# Mutations in a nanobody designed against a bacterial DUF882 domain-containing protein

The target was a bacterial DUF882 domain-containing protein: MPSLSPHFRLEELACRCGCGGEAQPEILANLTRVVLMLERVRLAIGHKPIRITSGYRCAKHNKAVGGRPQSLHLTGRAADIQVDDLLPSQLQAIVIKSVPEAHGIGRHARFTHLDVRGFRLIFDYS

The starting nanobody, numbered sequentially along its chain, was: QVQLVETGGGLVQPGGSLRLSCTASGFTLPILLMTWYRQAPGKQRELVAVILTINGWINYTDSVRGRFTISRDNTKNMVYLQMNSLKPEDTAVYYCNVNGSDSWGQGTQVTVSS

Predicted complex (target, then binder):
Amino acid sequence: MPSLSPHFRLEELACRCGCGGEAQPEILANLTRVVLMLERVRLAIGHKPIRITSGYRCAKHNKAVGGRPQSLHLTGRAADIQVDDLLPSQLQAIVIKSVPEAHGIGRHARFTHLDVRGFRLIFDYS
Amino acid sequence: QVQLVETGGGLVQPGGSLRLSCTASGFTLPILLMTWYRQAPGKQRELVAVILTINGWINYTDSVRGRFTISRDNTKNMVYLQMNSLKPEDTAVYYCNVNGSDSWGQGTQVTVSS
């Protein structure tokens, strides 16, 4: 699996079902926007490693994990991430302040959702 | 401001060849992905080919695989599309793009007609 950027490989953003749908050119173009945003997040948190818990999801996998039918993960425009030394709320706050390339910025109990939907949206999950 | 300039389009007979060029300028972020899109009249813009800058990885939409070749000049922000064995269904305005951005040039017209 090729690198998309200096610190992120395509496999980190791949559908966890193993379908390979992340290699579709349209999905890949969207994932490139996501990793550019994630490179900025990495800089904002002092170069700490970012763990991607979910990137692109195919329709079958999205349904299997309870994702919404219009999830931006379905088109490779979103990533759910964790950073070991930061709570999801702390990471959310840093991204809000320092990463204008992040558009949707959601706090979950276990991760922070970031996306490139085209407009700023700050929200909490469940 | 990002600027994208496409050149090399033209009128060609079926089976012919064209080489498109794109110059990209005005970027403040590193260029990670360069792409070619096309848009036929009345249709949505569709992705044709991609190249990753870090390692030269390439992919194509199925309809052009084996006929089109994307390449880039690593020392310049230029990307190329060599189009061989052209078909009437390749008729479109061709656009380049950088990093999947919302910035677009004017495009270059490719017309394949007998």

All structures and effects described here were computed by prediction, and none was measured.

1. The first round introduced I54Q in CDR2 of the binder, where the isoleucine rested against S3 of the target. For binding, the mutation was predicted to be neutral. The glutamine reached both S3 and S5 of the target, while binder N55 gained contact with target P2 and binder N99 with target T32. A polar side chain probably suited these small, polar loop residues about as well as a hydrophobic one, and the added contacts brought no evident advantage. The starting sequence remained the best design so far.

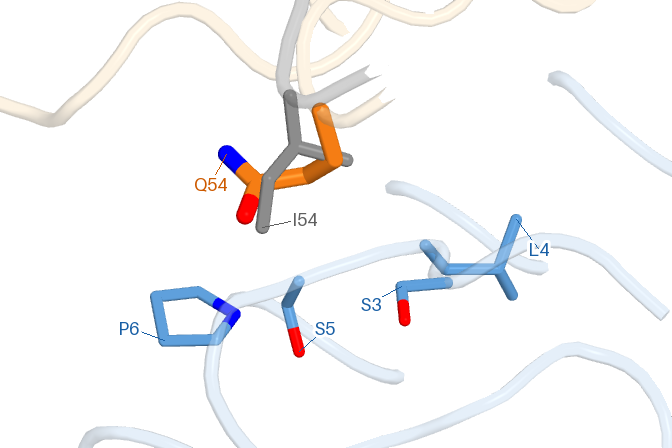
Binder mutation I54Q beside target S3, L4, S5 and P6, with the old side chain in gray, the new one in orange and the target residues in blue. Dashes in these pictures mark polar contacts in a single prediction; only those that persist from model to model count as bonds in the text.

2. The next mutation, N55G, removed the side chain of a CDR2 asparagine that only grazed target P2 and S3. With N55G, the predicted association with the target improved. The glycine made no lasting contact itself, but binder L52 gained target L28, and binder I54 moved from target S3 to S5 and P6. Glycine permits backbone angles that are difficult for other residues, so it may have let CDR2 settle more comfortably against the target. N55G was carried forward.

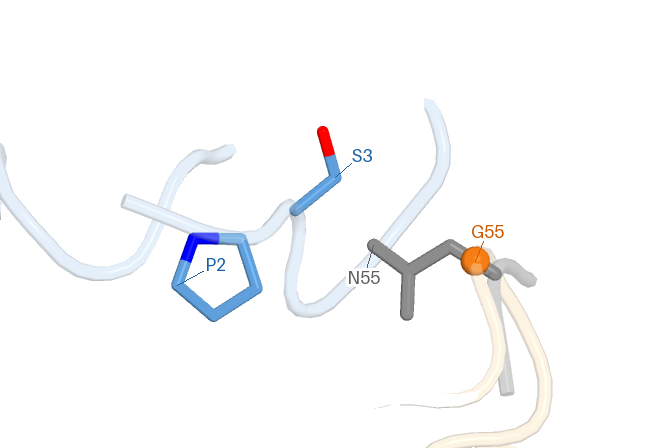
Binder mutation N55G near target P2 and S3.

3. L52E altered a CDR2 leucine that lay against target P2, L4 and L28. In the prediction, it made the nanobody a much looser binder than the best design so far. No reliable bound arrangement emerged, so new contacts could not be assigned. The three target residues form a nonpolar patch, where a carboxylate would probably lose water without finding a compensating partner. The leucine was kept.

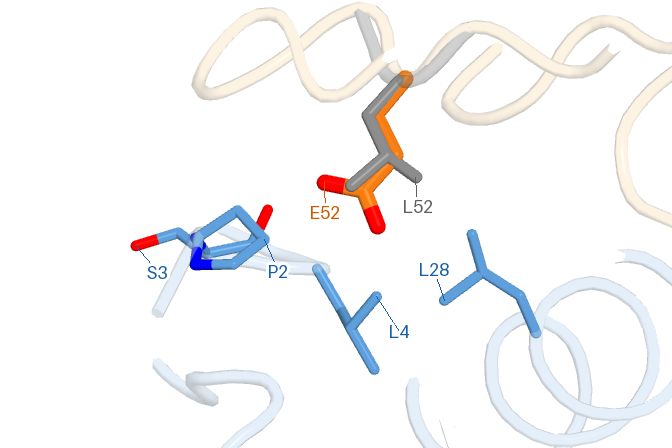
Binder mutation L52E, overlaid on the earlier design's pose, with target P2, S3, L4 and L28.

4. N99P placed a proline in CDR3, at an asparagine that touched T32 and L36 on a helix of the target. Put briefly, the predicted binding was far worse, and the nanobody could not be placed with confidence. Proline restricts the backbone and lacks an amide hydrogen, so it may have distorted this short loop as well as removing the asparagine's contacts. The mutation was discarded.

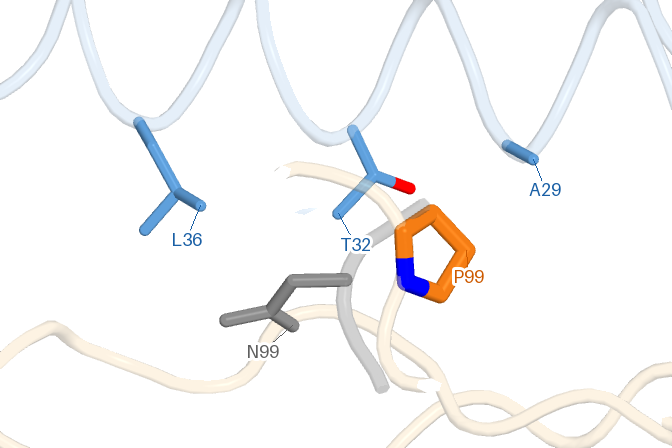
Binder mutation N99P, overlaid on the earlier design's pose, with target A29, T32 and L36.

5. In CDR1, L32G stripped the side chain from a leucine that lay against target S5 and L36. With L32G in place, the binder was predicted to fall far short of the best design so far. Its position on the target became uncertain. The leucine had spanned the target's N-terminal loop and the helix beside it, and glycine presumably left that space unfilled. L32 was retained.

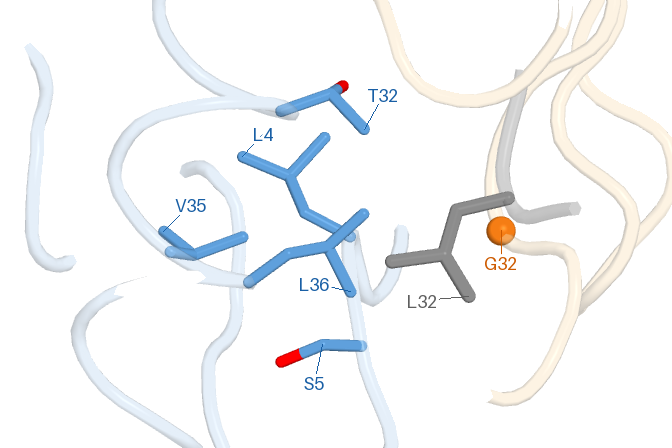
Binder mutation L32G with target L4, S5, T32, V35 and L36.

6. L52W returned to the binder leucine that contacted target P2, L4 and L28, this time with a large aromatic residue. On this prediction, the mutation would make binding much weaker, and no dependable complex was obtained. Tryptophan is hydrophobic, but its broad, rigid ring was probably too large for the space. Together with L52E, this suggested that the site required both nonpolar character and a suitable size. The best design so far was unchanged.

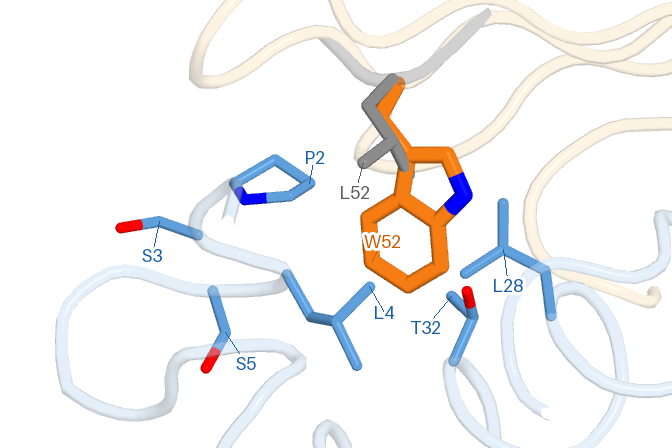
Binder mutation L52W, overlaid on the earlier design's pose, with target P2, S3, L4, S5, L28 and T32.

7. This round combined L32Q, N99Y and G100Q. Binder L32 had touched target S5 and L36, N99 had touched target T32 and L36, and G100 had only brushed target A29 and R33. For binding to the target, the combination was predicted to be strongly detrimental, leaving no trustworthy pose. A polar amide in place of the leucine, or two bulkier CDR3 residues against the helix, could have been responsible, but the effects were not separable. None of the mutations was kept.

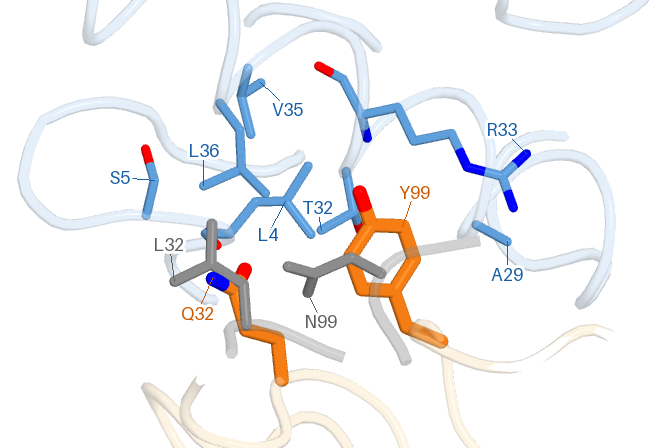
Binder mutations N99Y and L32Q with target L4, S5, A29, T32, R33, V35 and L36.

8. L33S, V50F and L52W were introduced together. Binder L33, in CDR1, had lain against target L28, A29 and T32, while in CDR2, V50 had met target P25 and L52 had met target P2, L4 and L28. With these mutations, the modelled association deteriorated sharply, and the binding mode was unresolved. L52W alone had already produced a loss of this kind, so the round revealed little about the smaller residue at 33 or the larger one at 50. The set was dropped.

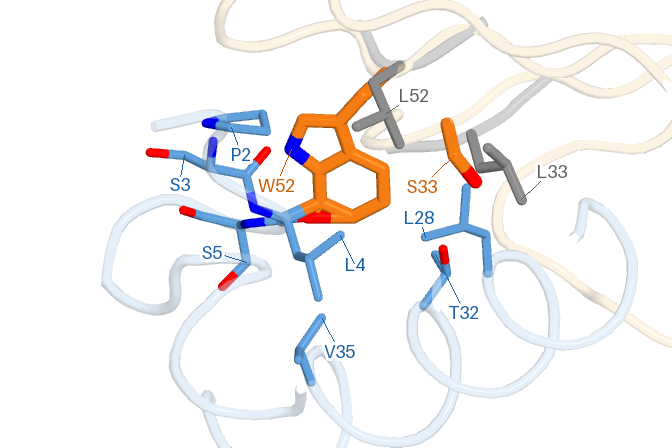
Binder mutations L52W and L33S with target P2, S3, L4, S5, L28, T32 and V35.

9. The next set comprised L33E, N59Q and G100D. Binder L33 had contacted target L28, A29 and T32, N59 in CDR2 had formed a hydrogen bond to the backbone of target A23, and G100 had lightly touched target A29 and R33. Together they were predicted to give a far looser binder, with no credible placement. A charge on the largely nonpolar helix face was one plausible cause, and a longer amide that disturbed the hydrogen bond was another. Any attraction between D100 and target R33 apparently did not compensate. All three original residues were kept.

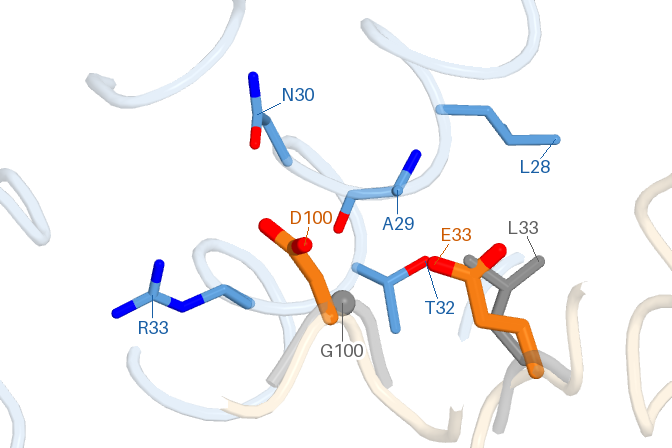
Binder mutations L33E and G100D, overlaid on the earlier design's pose, with target L28, A29, N30, T32 and R33.

10. L33Y, L52S and G100P changed the binder leucine facing target L28, A29 and T32, the leucine facing target P2, L4 and L28, and the glycine bordering target A29 and R33. In short, the computed result was much worse, and no convincing complex was found. Tyrosine may have crowded the helix, serine may have left the nonpolar patch uncovered, and proline may have strained CDR3. The loss could not be assigned to any one of them, and the set was rejected.

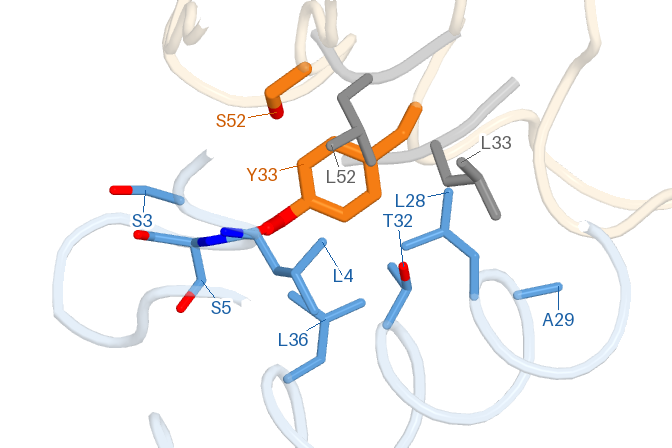
Binder mutations L33Y and L52S with target S3, L4, S5, L28, A29, T32 and L36.

11. N59F replaced the binder asparagine that was hydrogen bonded to the backbone of target A23. With N59F in place, the binder appeared in the prediction to underperform the best design so far by a wide margin. The model gave no secure pose. A phenyl ring cannot reproduce that hydrogen bond and needs more room, so lost polarity, added bulk or both probably mattered. N59 stayed.

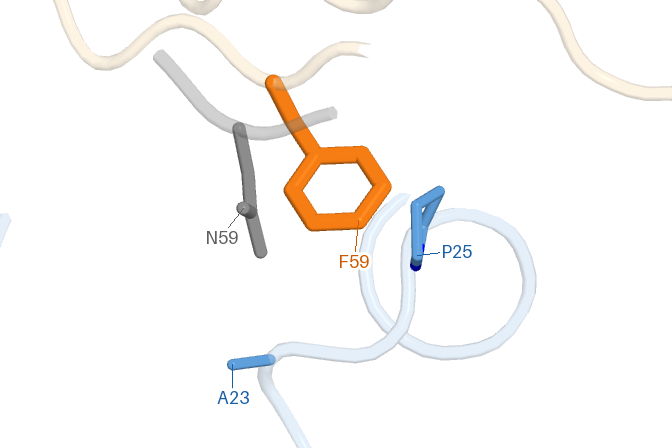
Binder mutation N59F near target A23 and P25.

12. L32E put an acidic side chain at the CDR1 position that contacted target S5 and L36. On this prediction, binding would be far weaker, and the nanobody again lacked a well-defined placement. Unlike glycine, glutamate supplied a side chain of substantial size, which suggested that occupying the space was not enough and that a nonpolar surface against target L36 also mattered. The mutation was not adopted.

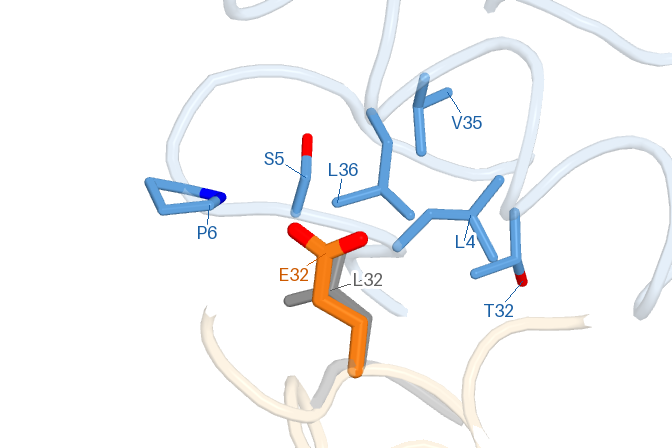
Binder mutation L32E, overlaid on the earlier design's pose, with target L4, S5, P6, T32, V35 and L36.

13. L29D made a CDR1 residue acidic where the leucine had no consistent contact with the target. For binding, the mutation was predicted to be beneficial. The aspartate lay against target L36 and formed a salt bridge with target R40. A charge was probably easier to accommodate here than at binder positions 32 or 52, because it sat at the rim of the interface, displaced no established contact and had an opposite charge within reach. L29D joined N55G in the best design so far.

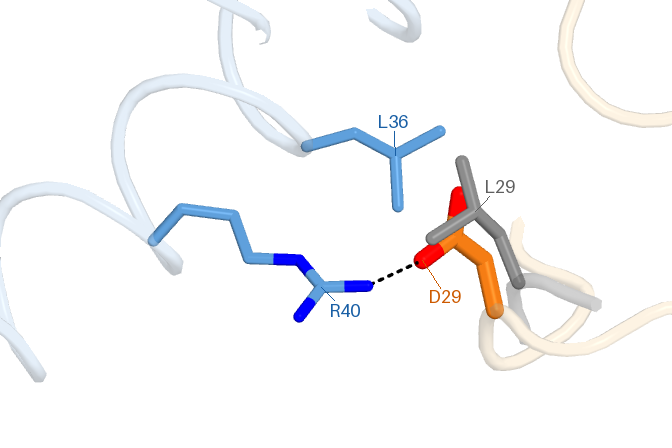
Binder mutation L29D with target L36 and R40.

14. This round combined D29E, W57F and G100A. Binder D29 had contacted target L36 and R40, W57 in CDR2 had lain against target P2, A23 and L28, and G100 had scarcely reached target A29 and R33. With these mutations, the predicted association improved greatly. F57 kept the same partners with a smaller ring, A100 sat against target A29 and R33, and the backbone of binder N99 gained a hydrogen bond to target R33. However, binder L33 lost target L28, and E29 gave up the aspartate's contacts and lay near the like-charged target E101. A closer fit of CDR3 to the helix was a plausible source of the gain, although no mutation was tested alone. All three were carried forward.

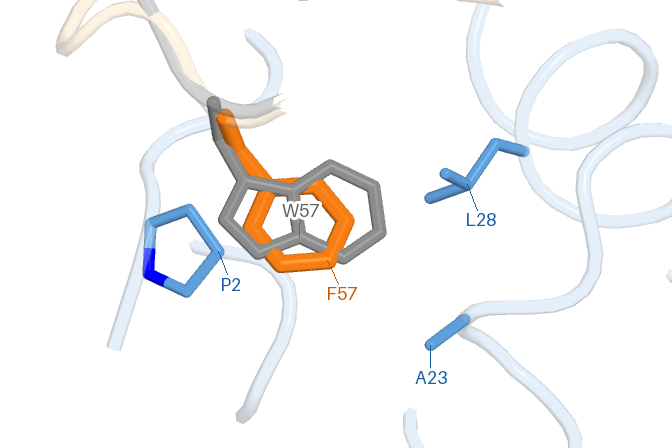
Binder mutation W57F with target P2, A23 and L28.

15. N99T changed the CDR3 asparagine that now touched target L36 and bonded to target R33 through its backbone. The mutation was predicted to make a looser binder than the best design so far. The threonine contacted target T32 instead, the hydrogen bond disappeared, and binder A100 lost target A29 and R33. Binder E29 formed a salt bridge with target R40, but this did not offset the losses. Threonine branches close to the backbone and, like proline earlier, may have disfavored the loop shape that fitted the helix. N99 was retained.

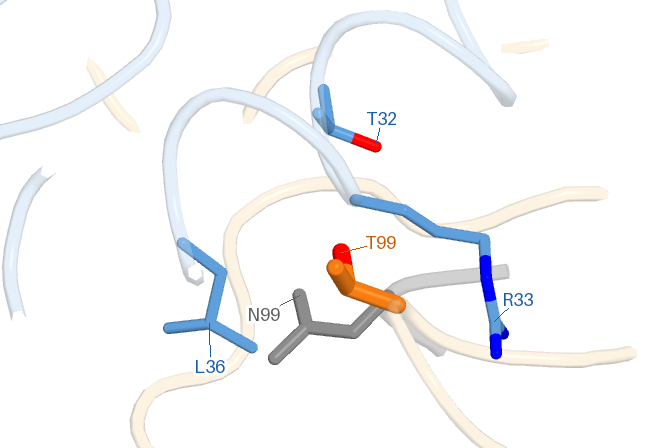
Binder mutation N99T with target T32, R33 and L36.

16. E29I, L32D and N59V were tested together. Binder E29 had been close to target E101, L32 had contacted target S5 and L36, and N59 had bonded to the backbone of target A23 while touching P25. In sum, predicted binding was far worse, with no reliable complex to inspect. Any relief of charge repulsion at position 29 was probably outweighed by a charge at 32 or the missing amide at 59, in line with L32E and N59F. The set was discarded.

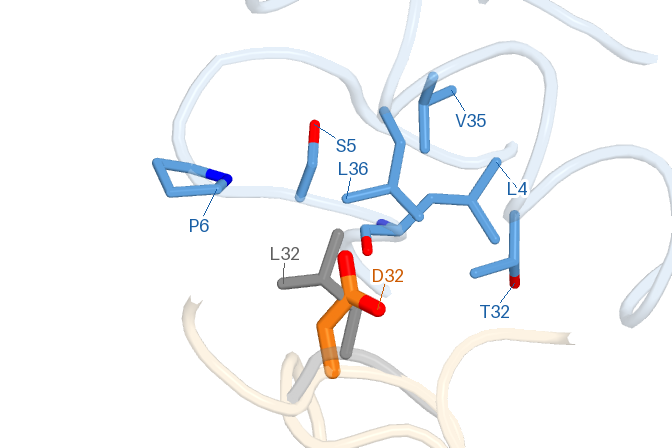
Binder mutation L32D, overlaid on the earlier design's pose, with target L4, S5, P6, T32, V35 and L36.

17. P30D, L32I and A100G altered a CDR1 proline that just reached target L36, the leucine against target S5 and L36, and the alanine against target A29 and R33. With these in place, the binder was predicted to lag far behind the best design so far, and its pose was uncertain. Losing the proline may have loosened CDR1, isoleucine branches differently from leucine, and glycine lacks the methyl group that had met the helix. The round did not distinguish among these explanations, and none of the mutations was kept.

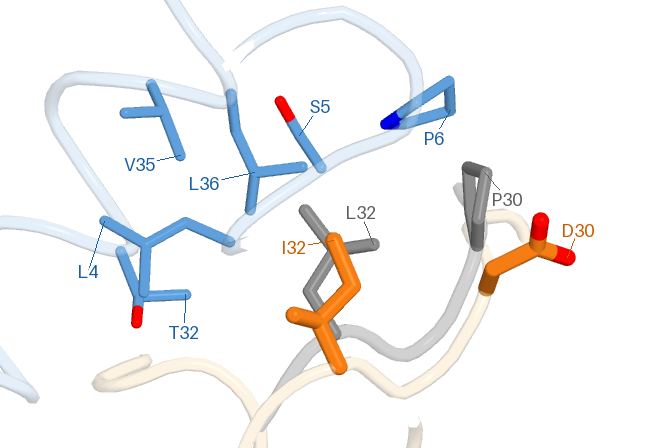
Binder mutations L32I and P30D with target L4, S5, P6, T32, V35 and L36.

The best design overall came from round 14 and differed from the start by L29E, N55G, W57F and G100A. It had a confidently modelled interface and was predicted to bind far better than the starting nanobody.

Its sequence was: QVQLVETGGGLVQPGGSLRLSCTASGFTEPILLMTWYRQAPGKQRELVAVILTIGGFINYTDSVRGRFTISRDNTKNMVYLQMNSLKPEDTAVYYCNVNASDSWGQGTQVTVSS

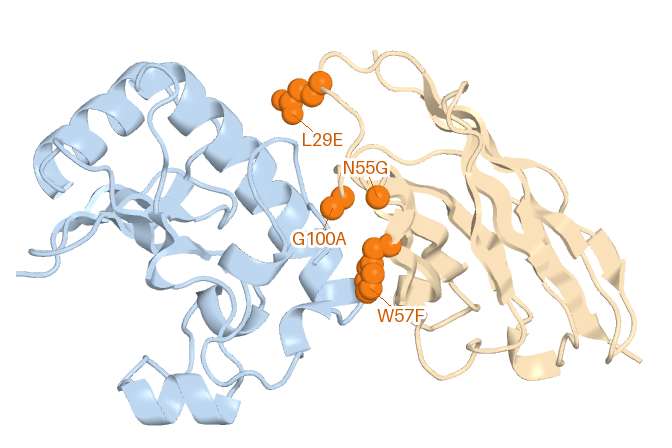
The whole final complex, with the target in pale blue, the binder in pale orange and the side chains that differ from the start as orange spheres.

The predictions favored a binder that covered the target's N-terminal loop and adjoining helical surface with closely fitting, mostly nonpolar side chains. Leucine was preferred at binder position 52, against target P2 and L4, and at position 32, against target S5 and L36. Binder L33 covered target A29 and T32, V50 and framework L47 met target P25, and an aromatic residue at 57 lay against target P2, A23 and L28, although none of these was varied alone. Asparagine was favored at binder position 59, for its hydrogen bond to target A23, and at 99, where it supported the fit of CDR3 against target R33 and L36, with alanine beside it in the best combination.

The margins allowed more freedom. Binder position 54 accepted isoleucine or glutamine, glycine was favored at 55, and an acidic residue suited 29, although a salt bridge to target R40 was not essential. The predictions argued against charge at binder positions 32 and 52, loss of the side chain at 32, a bulky ring at 52 or 59, and proline or threonine at 99.